Minibinder design against a Knr4/Smi1-like domain-containing protein

The target was a Knr4/Smi1-like domain-containing protein from the Terrabacteria group.

Target sequence: MSAVNWKQLIVQLVLVKQALSEVDTKKLWYFRLPRIAASEETLRRVEAHLGESLDPQYREFLLHADGWPTFYQVVDLFGSGDLLGGGAALRGAEMLSYVEDVALAASGLRREDLLPIAVSASDLDLFVMLTKSSTIPGTVIWFAGSEVDRFPNFSEYFLAMTDYNREEVNYFLQS

Starting binder sequence: GLTPEEAEQWVQFFITYGSDYRIVKGLFERRPDLLPLFLSNLDRFSDDHLDEFEETAADDPEVYRRFRRRR

Binding was never measured, and all structures and effects described here were computed predictions.

The first variant was Y17L with R30V, and its predicted effect on binding was favorable. Leucine still packed against target K7, I10 and H64, but gave up tyrosine's contacts with V11 and P34 and its hydrogen bond to the H64 backbone. Valine lost the salt bridge to target E22. New contacts, from binder T16 to target H64 and binder S19 to target K7, may have compensated. Both substitutions entered the parent sequence.

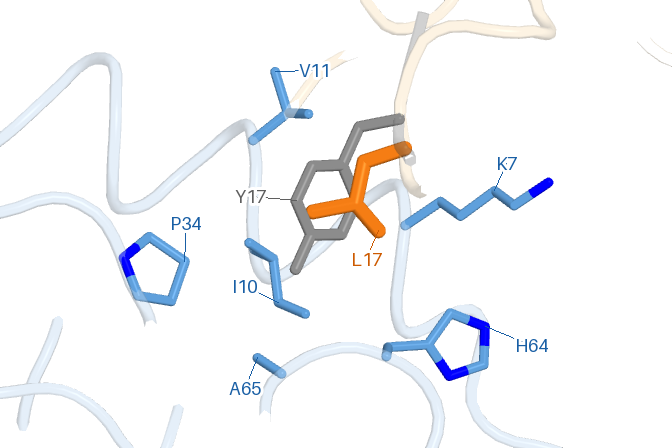
Y17L beside target K7, I10, V11, P34 and H64, with the old side chain gray, the new one orange and target residues blue. Throughout, dashed lines are the polar contacts of just the one model drawn; the description keeps to bonds found in a majority of the models.

With G26P and V30R, the modelled complex seemed more tightly bound. In the binder's second helix, proline packed against target L15, which glycine had only grazed. The returning arginine lay along target L15, Q18 and A19 and restored the salt bridge to E22. Either could have helped, and both were kept.

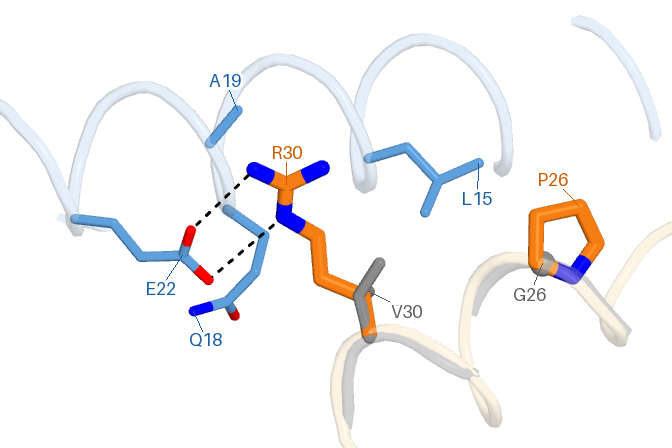
V30R and G26P with target L15, Q18, A19 and E22.

F13L, L17K and I23M, applied to this parent sequence, yielded a much looser predicted binder. Leucine kept target V14 but lost V11, L33 and P34, and methionine also lost V11. Lysine gained a hydrogen bond to the target H64 backbone but put a positive charge near K7. Thinner hydrophobic packing and charge repulsion were both plausible causes.

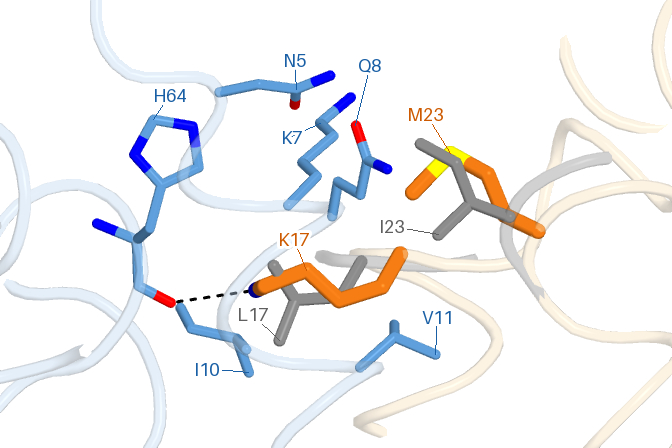
L17K and I23M near target K7, Q8, I10, V11 and H64.

T16D with L34V impaired predicted binding. Position 16 left target H64 for I36 and A37, hydrogen bonding to the A37 backbone, while binder W10 lost target V14 and binder F13 lost target V11. Position 34 had no lasting target contact with either side chain, so any effect from it was presumably indirect.

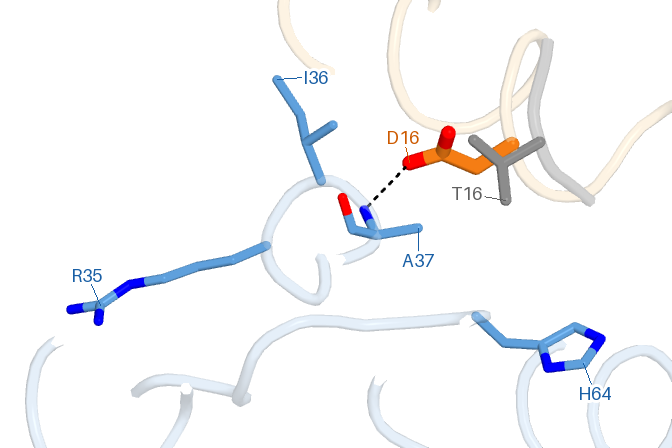
T16D among target R35, I36, A37 and H64.

For L17A with S19Q, the computed effect on binding was strongly unfavorable. Alanine seemed too short to replace leucine's packing against target K7, I10 and H64. Glutamine lay against target K7 without serine's hydrogen bond, and binder I23 lost contact with that lysine.

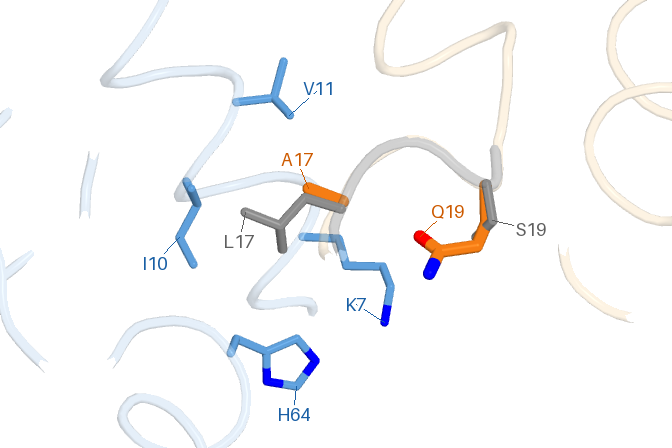
L17A and S19Q with target K7, I10, V11 and H64.

With S19Q and V24T, the predicted complex seemed far more loosely bound. This time glutamine kept the hydrogen bond to target K7, and threonine only brushed target V11, as valine had. The contacts did not explain the loss, although S19Q was common to this variant and the previous one.

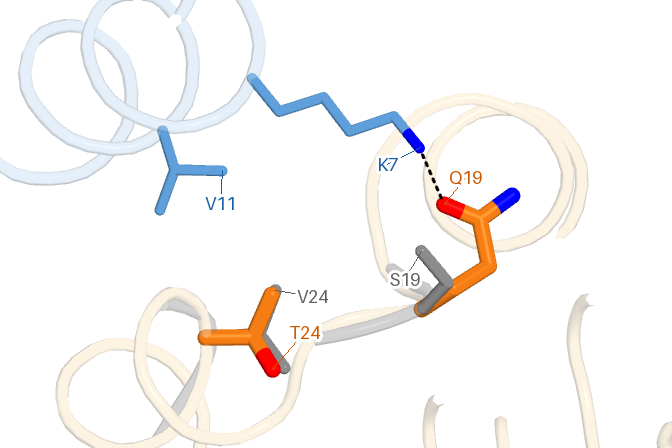
S19Q and V24T beside target K7 and V11.

L27R and E52D together gave a much weaker predicted binder, with no reliable placement on the target. Binder L27 had packed against target L15, whereas binder E52 had scarcely reached target K7. A charge on that hydrophobic surface was the likelier cause, though the two substitutions were not separated.

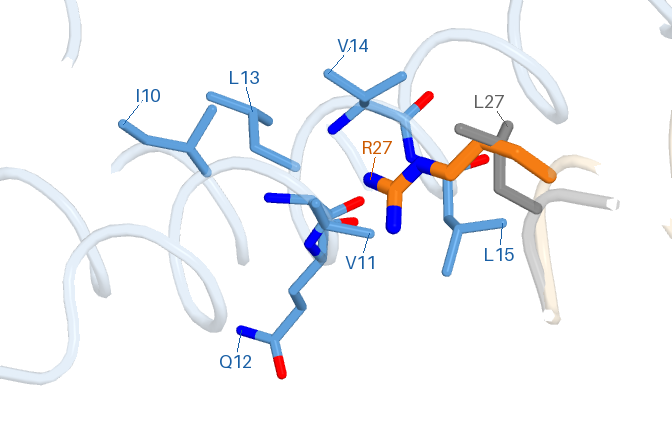
L27R, laid onto the parent sequence's pose, with target I10, V11, Q12, L13, V14 and L15.

Changing the same positions through L27W and E52R greatly impaired predicted binding, and the pose was again uncertain. Tryptophan is hydrophobic but much bulkier than leucine, so the space beside target L15 may have been limited. The charge reversal at binder position 52 could also have contributed.

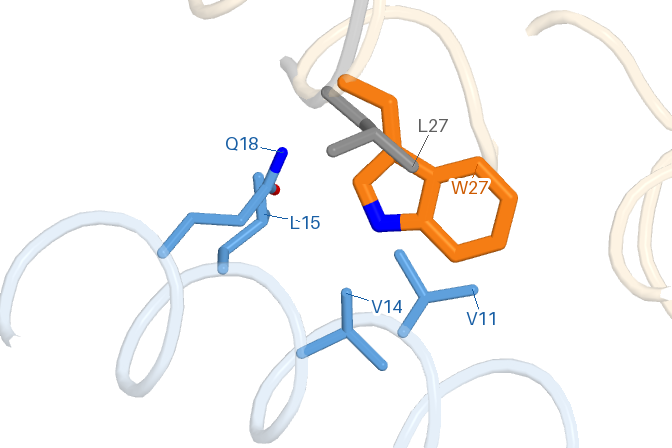
L27W near target V11, V14, L15 and Q18.

Next came F13L with R31M, whose predicted effect was strongly unfavorable for binding. Leucine retained target P34 but lost V11, V14 and L33. Methionine packed against target Q18 but could not reproduce arginine's hydrogen bond. Binder R30 picked up a hydrogen bond to target Q18, apparently without making up for these losses.

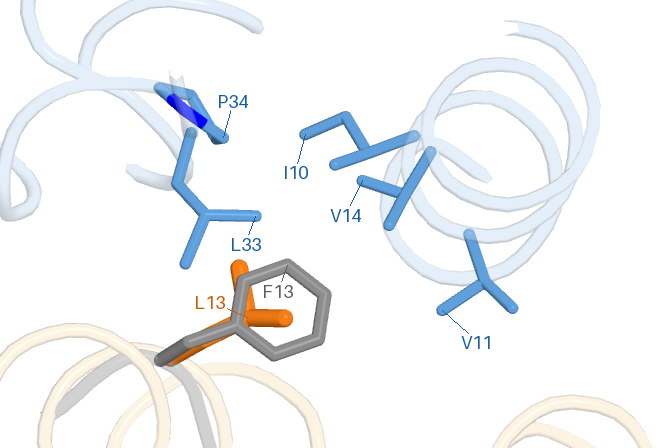
F13L with target I10, V11, V14, L33 and P34.

With Q12V and R30H, the modelled complex seemed more loosely bound. Valine touched target I36 as glutamine had. The shorter histidine traded the salt bridge to target E22 for a hydrogen bond and no longer reached Q18 or A19. Binder P26 and R31 also lost packing, suggesting a poorer fit along this end of the interface.

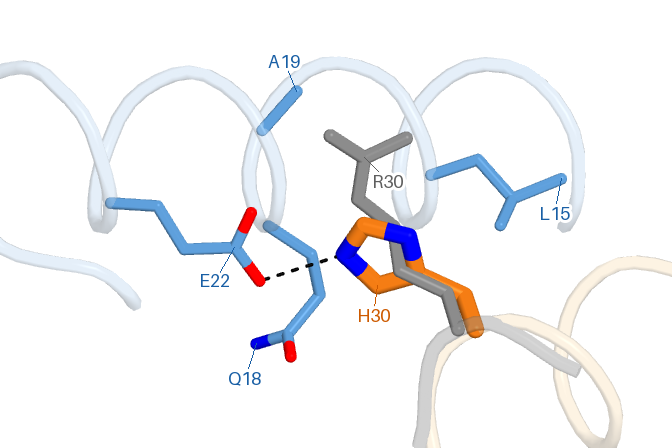
R30H beside target L15, Q18, A19 and E22.

T16D, L17N and R70S, applied together, yielded a tighter predicted binder. Aspartate again hydrogen bonded to the target A37 backbone. Asparagine kept the packing against target K7 and I10 while hydrogen bonding to the H64 backbone, and binder F13 gained target I10. Position 70 stayed clear of the target. Short polar side chains seemed to suit these exposed backbone groups, although T16D had fared worse alongside L34V. All three substitutions joined the parent sequence.

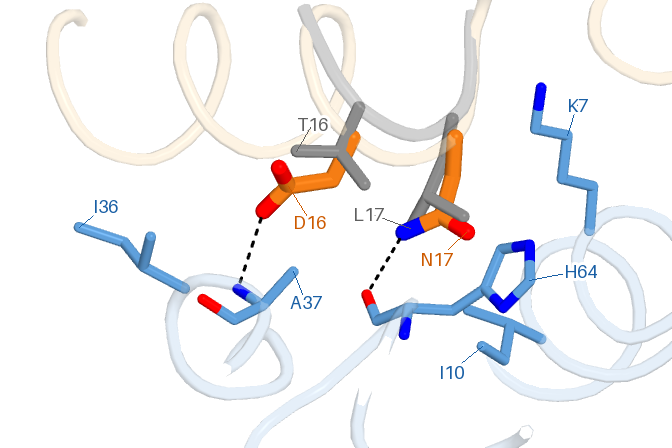
L17N and T16D with target K7, I10, I36, A37 and H64.

The combination of F13L, S19A and I23M weakened predicted binding. Leucine held target V14 and P34 but lost I10, V11 and L33. Alanine lacked the hydroxyl that had bonded to target K7, and methionine kept Q8 but lost K7 and V11. Each substitution removed contacts, so none could be singled out.

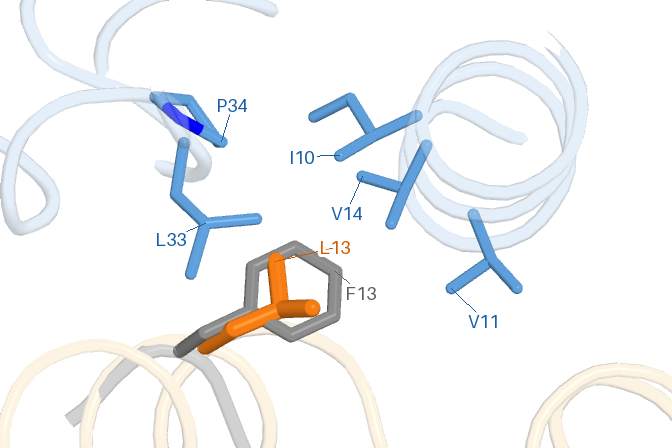
F13L among target I10, V11, V14, L33 and P34.

For Q12H with F13M, the computed effect on binding was roughly neutral. Histidine preserved the contact with target I36. Methionine lost target I10, V11 and V14 but kept both L33 and P34. Leucine had never held that pair together, which may explain why the longer, flexible side chain was tolerated.

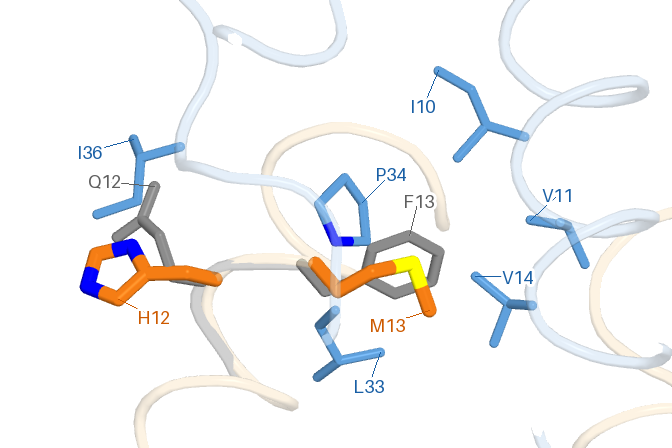
F13M and Q12H with target I10, V11, V14, L33, P34 and I36.

With D16Q and R30I, the predicted complex seemed much more loosely bound. The longer glutamine lost the hydrogen bond to the target A37 backbone, and neighboring binder N17 lost its hold on target K7, I10 and H64. Isoleucine packed against target L15 and Q18 but gave up A19 and the E22 salt bridge.

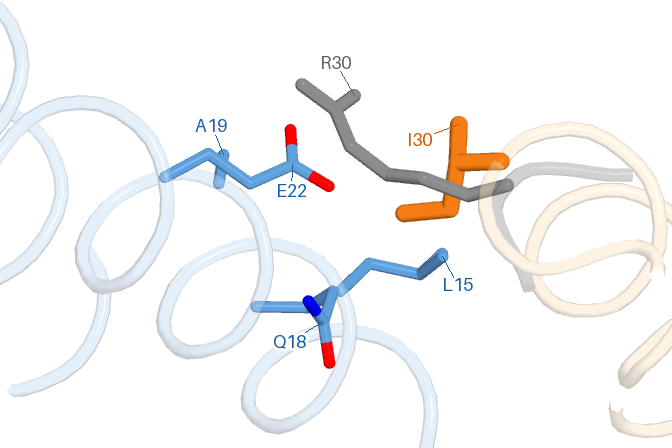
R30I near target L15, Q18, A19 and E22.

Q9E, S19G and R30E yielded a looser predicted binder. Position 9 remained at the fringe of target L33, and glycine lost the hydrogen bond to target K7. At position 30, a negative charge near target E22 probably replaced attraction with repulsion.

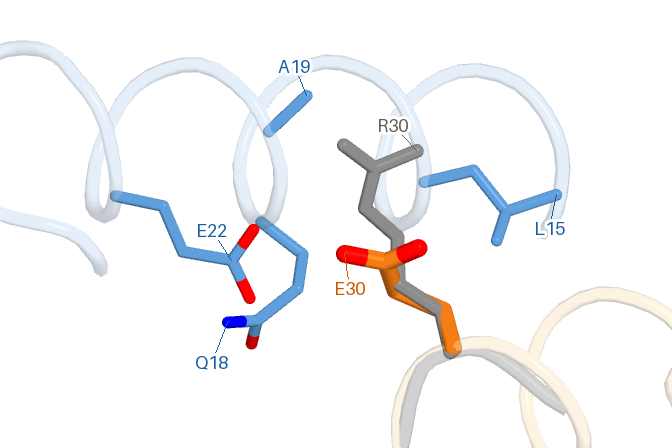
R30E with target L15, Q18, A19 and E22.

Q12F with R30I left predicted binding about where it was. Phenylalanine packed against target I36, and isoleucine again covered target L15 and Q18 without a salt bridge. Unless phenylalanine offset a loss, the salt bridge was dispensable, which pointed to D16Q as the main liability in the earlier R30I variant.

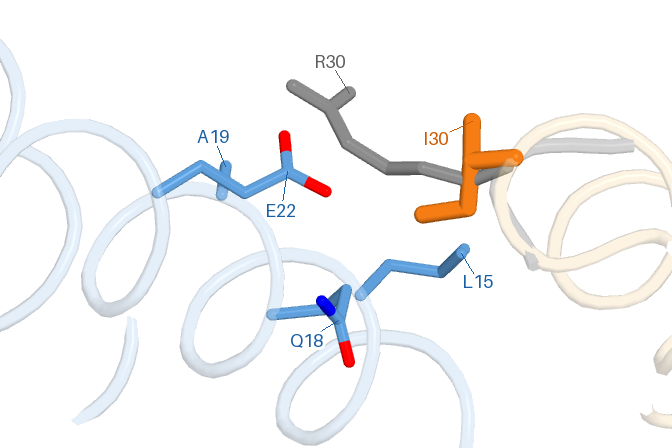
R30I beside target L15, Q18, A19 and E22.

For Q12R, V24L and L27Y, the predicted effect on binding was strongly unfavorable, and no dependable pose emerged. In the parent sequence, binder L27 packed against target V14 and L15, Q12 touched target I36, and V24 grazed target V11. As with arginine and tryptophan, a larger side chain at position 27 may not have fitted.

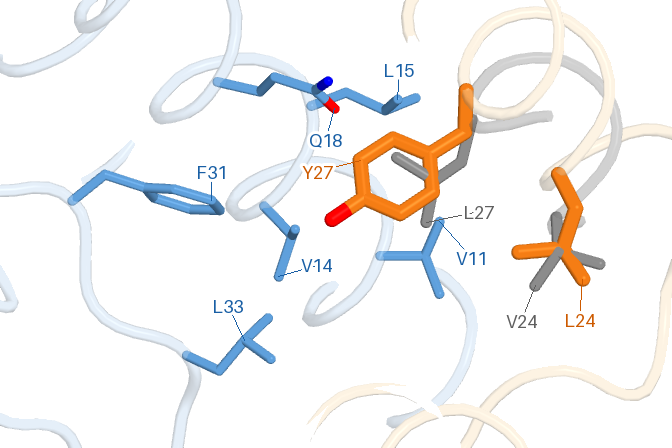
L27Y and V24L with target V11, V14, L15, Q18, F31 and L33.

With N17S and P26A, the modelled complex seemed more loosely bound. Serine, apparently too short, lost the hydrogen bond to the target H64 backbone and only skimmed K7 and I10. Alanine still packed against target L15, so the contacts pointed more toward position 17.

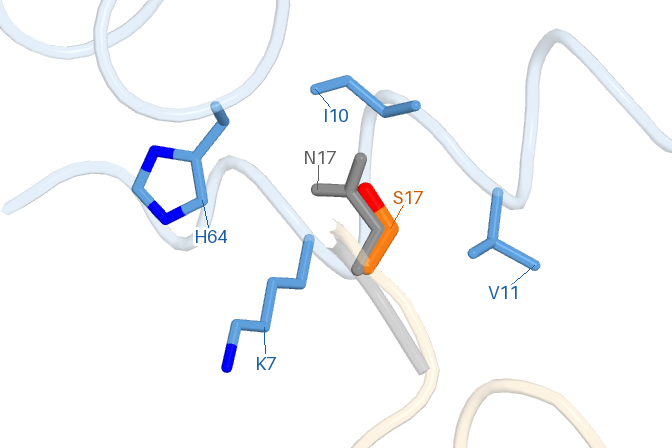
N17S near target K7, I10, V11 and H64.

The best design was the variant that introduced T16D, L17N and R70S. It differed from the start by T16D, Y17N, G26P and R70S, and was predicted to bind far better, with a confidently modelled interface.

Final binder sequence: GLTPEEAEQWVQFFIDNGSDYRIVKPLFERRPDLLPLFLSNLDRFSDDHLDEFEETAADDPEVYRRFRRSR

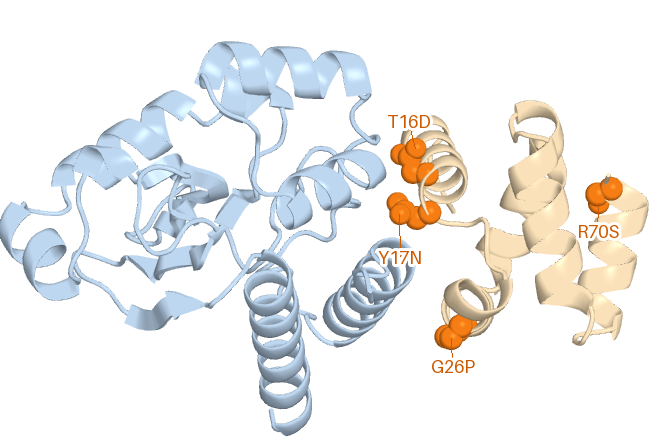
The final complex, with the target pale blue, the binder pale orange and side chains that differ from the start as orange spheres.

Overall, the predictions favored a hydrophobic center, with binder W10, F13, I23, P26 and L27 covering target I10, V11, V14, L15, F31, L33 and P34. Position 13 suited phenylalanine or possibly methionine. Around this center they favored short polar side chains: binder D16 and N17 for the backbone of target A37 and H64, and binder S19 for target K7. Binder R31 hydrogen bonded to target Q18, and binder R30 paired with target E22, although isoleucine appeared acceptable at position 30. Position 12 seemed permissive.

The predictions disfavored larger residues at binder position 27, leucine at 13, glutamine at 16, alanine, serine or lysine at 17, replacement of S19, methionine at 23, and histidine or glutamate at 30. Because substitutions were always tested in combination, these preferences remained inferences.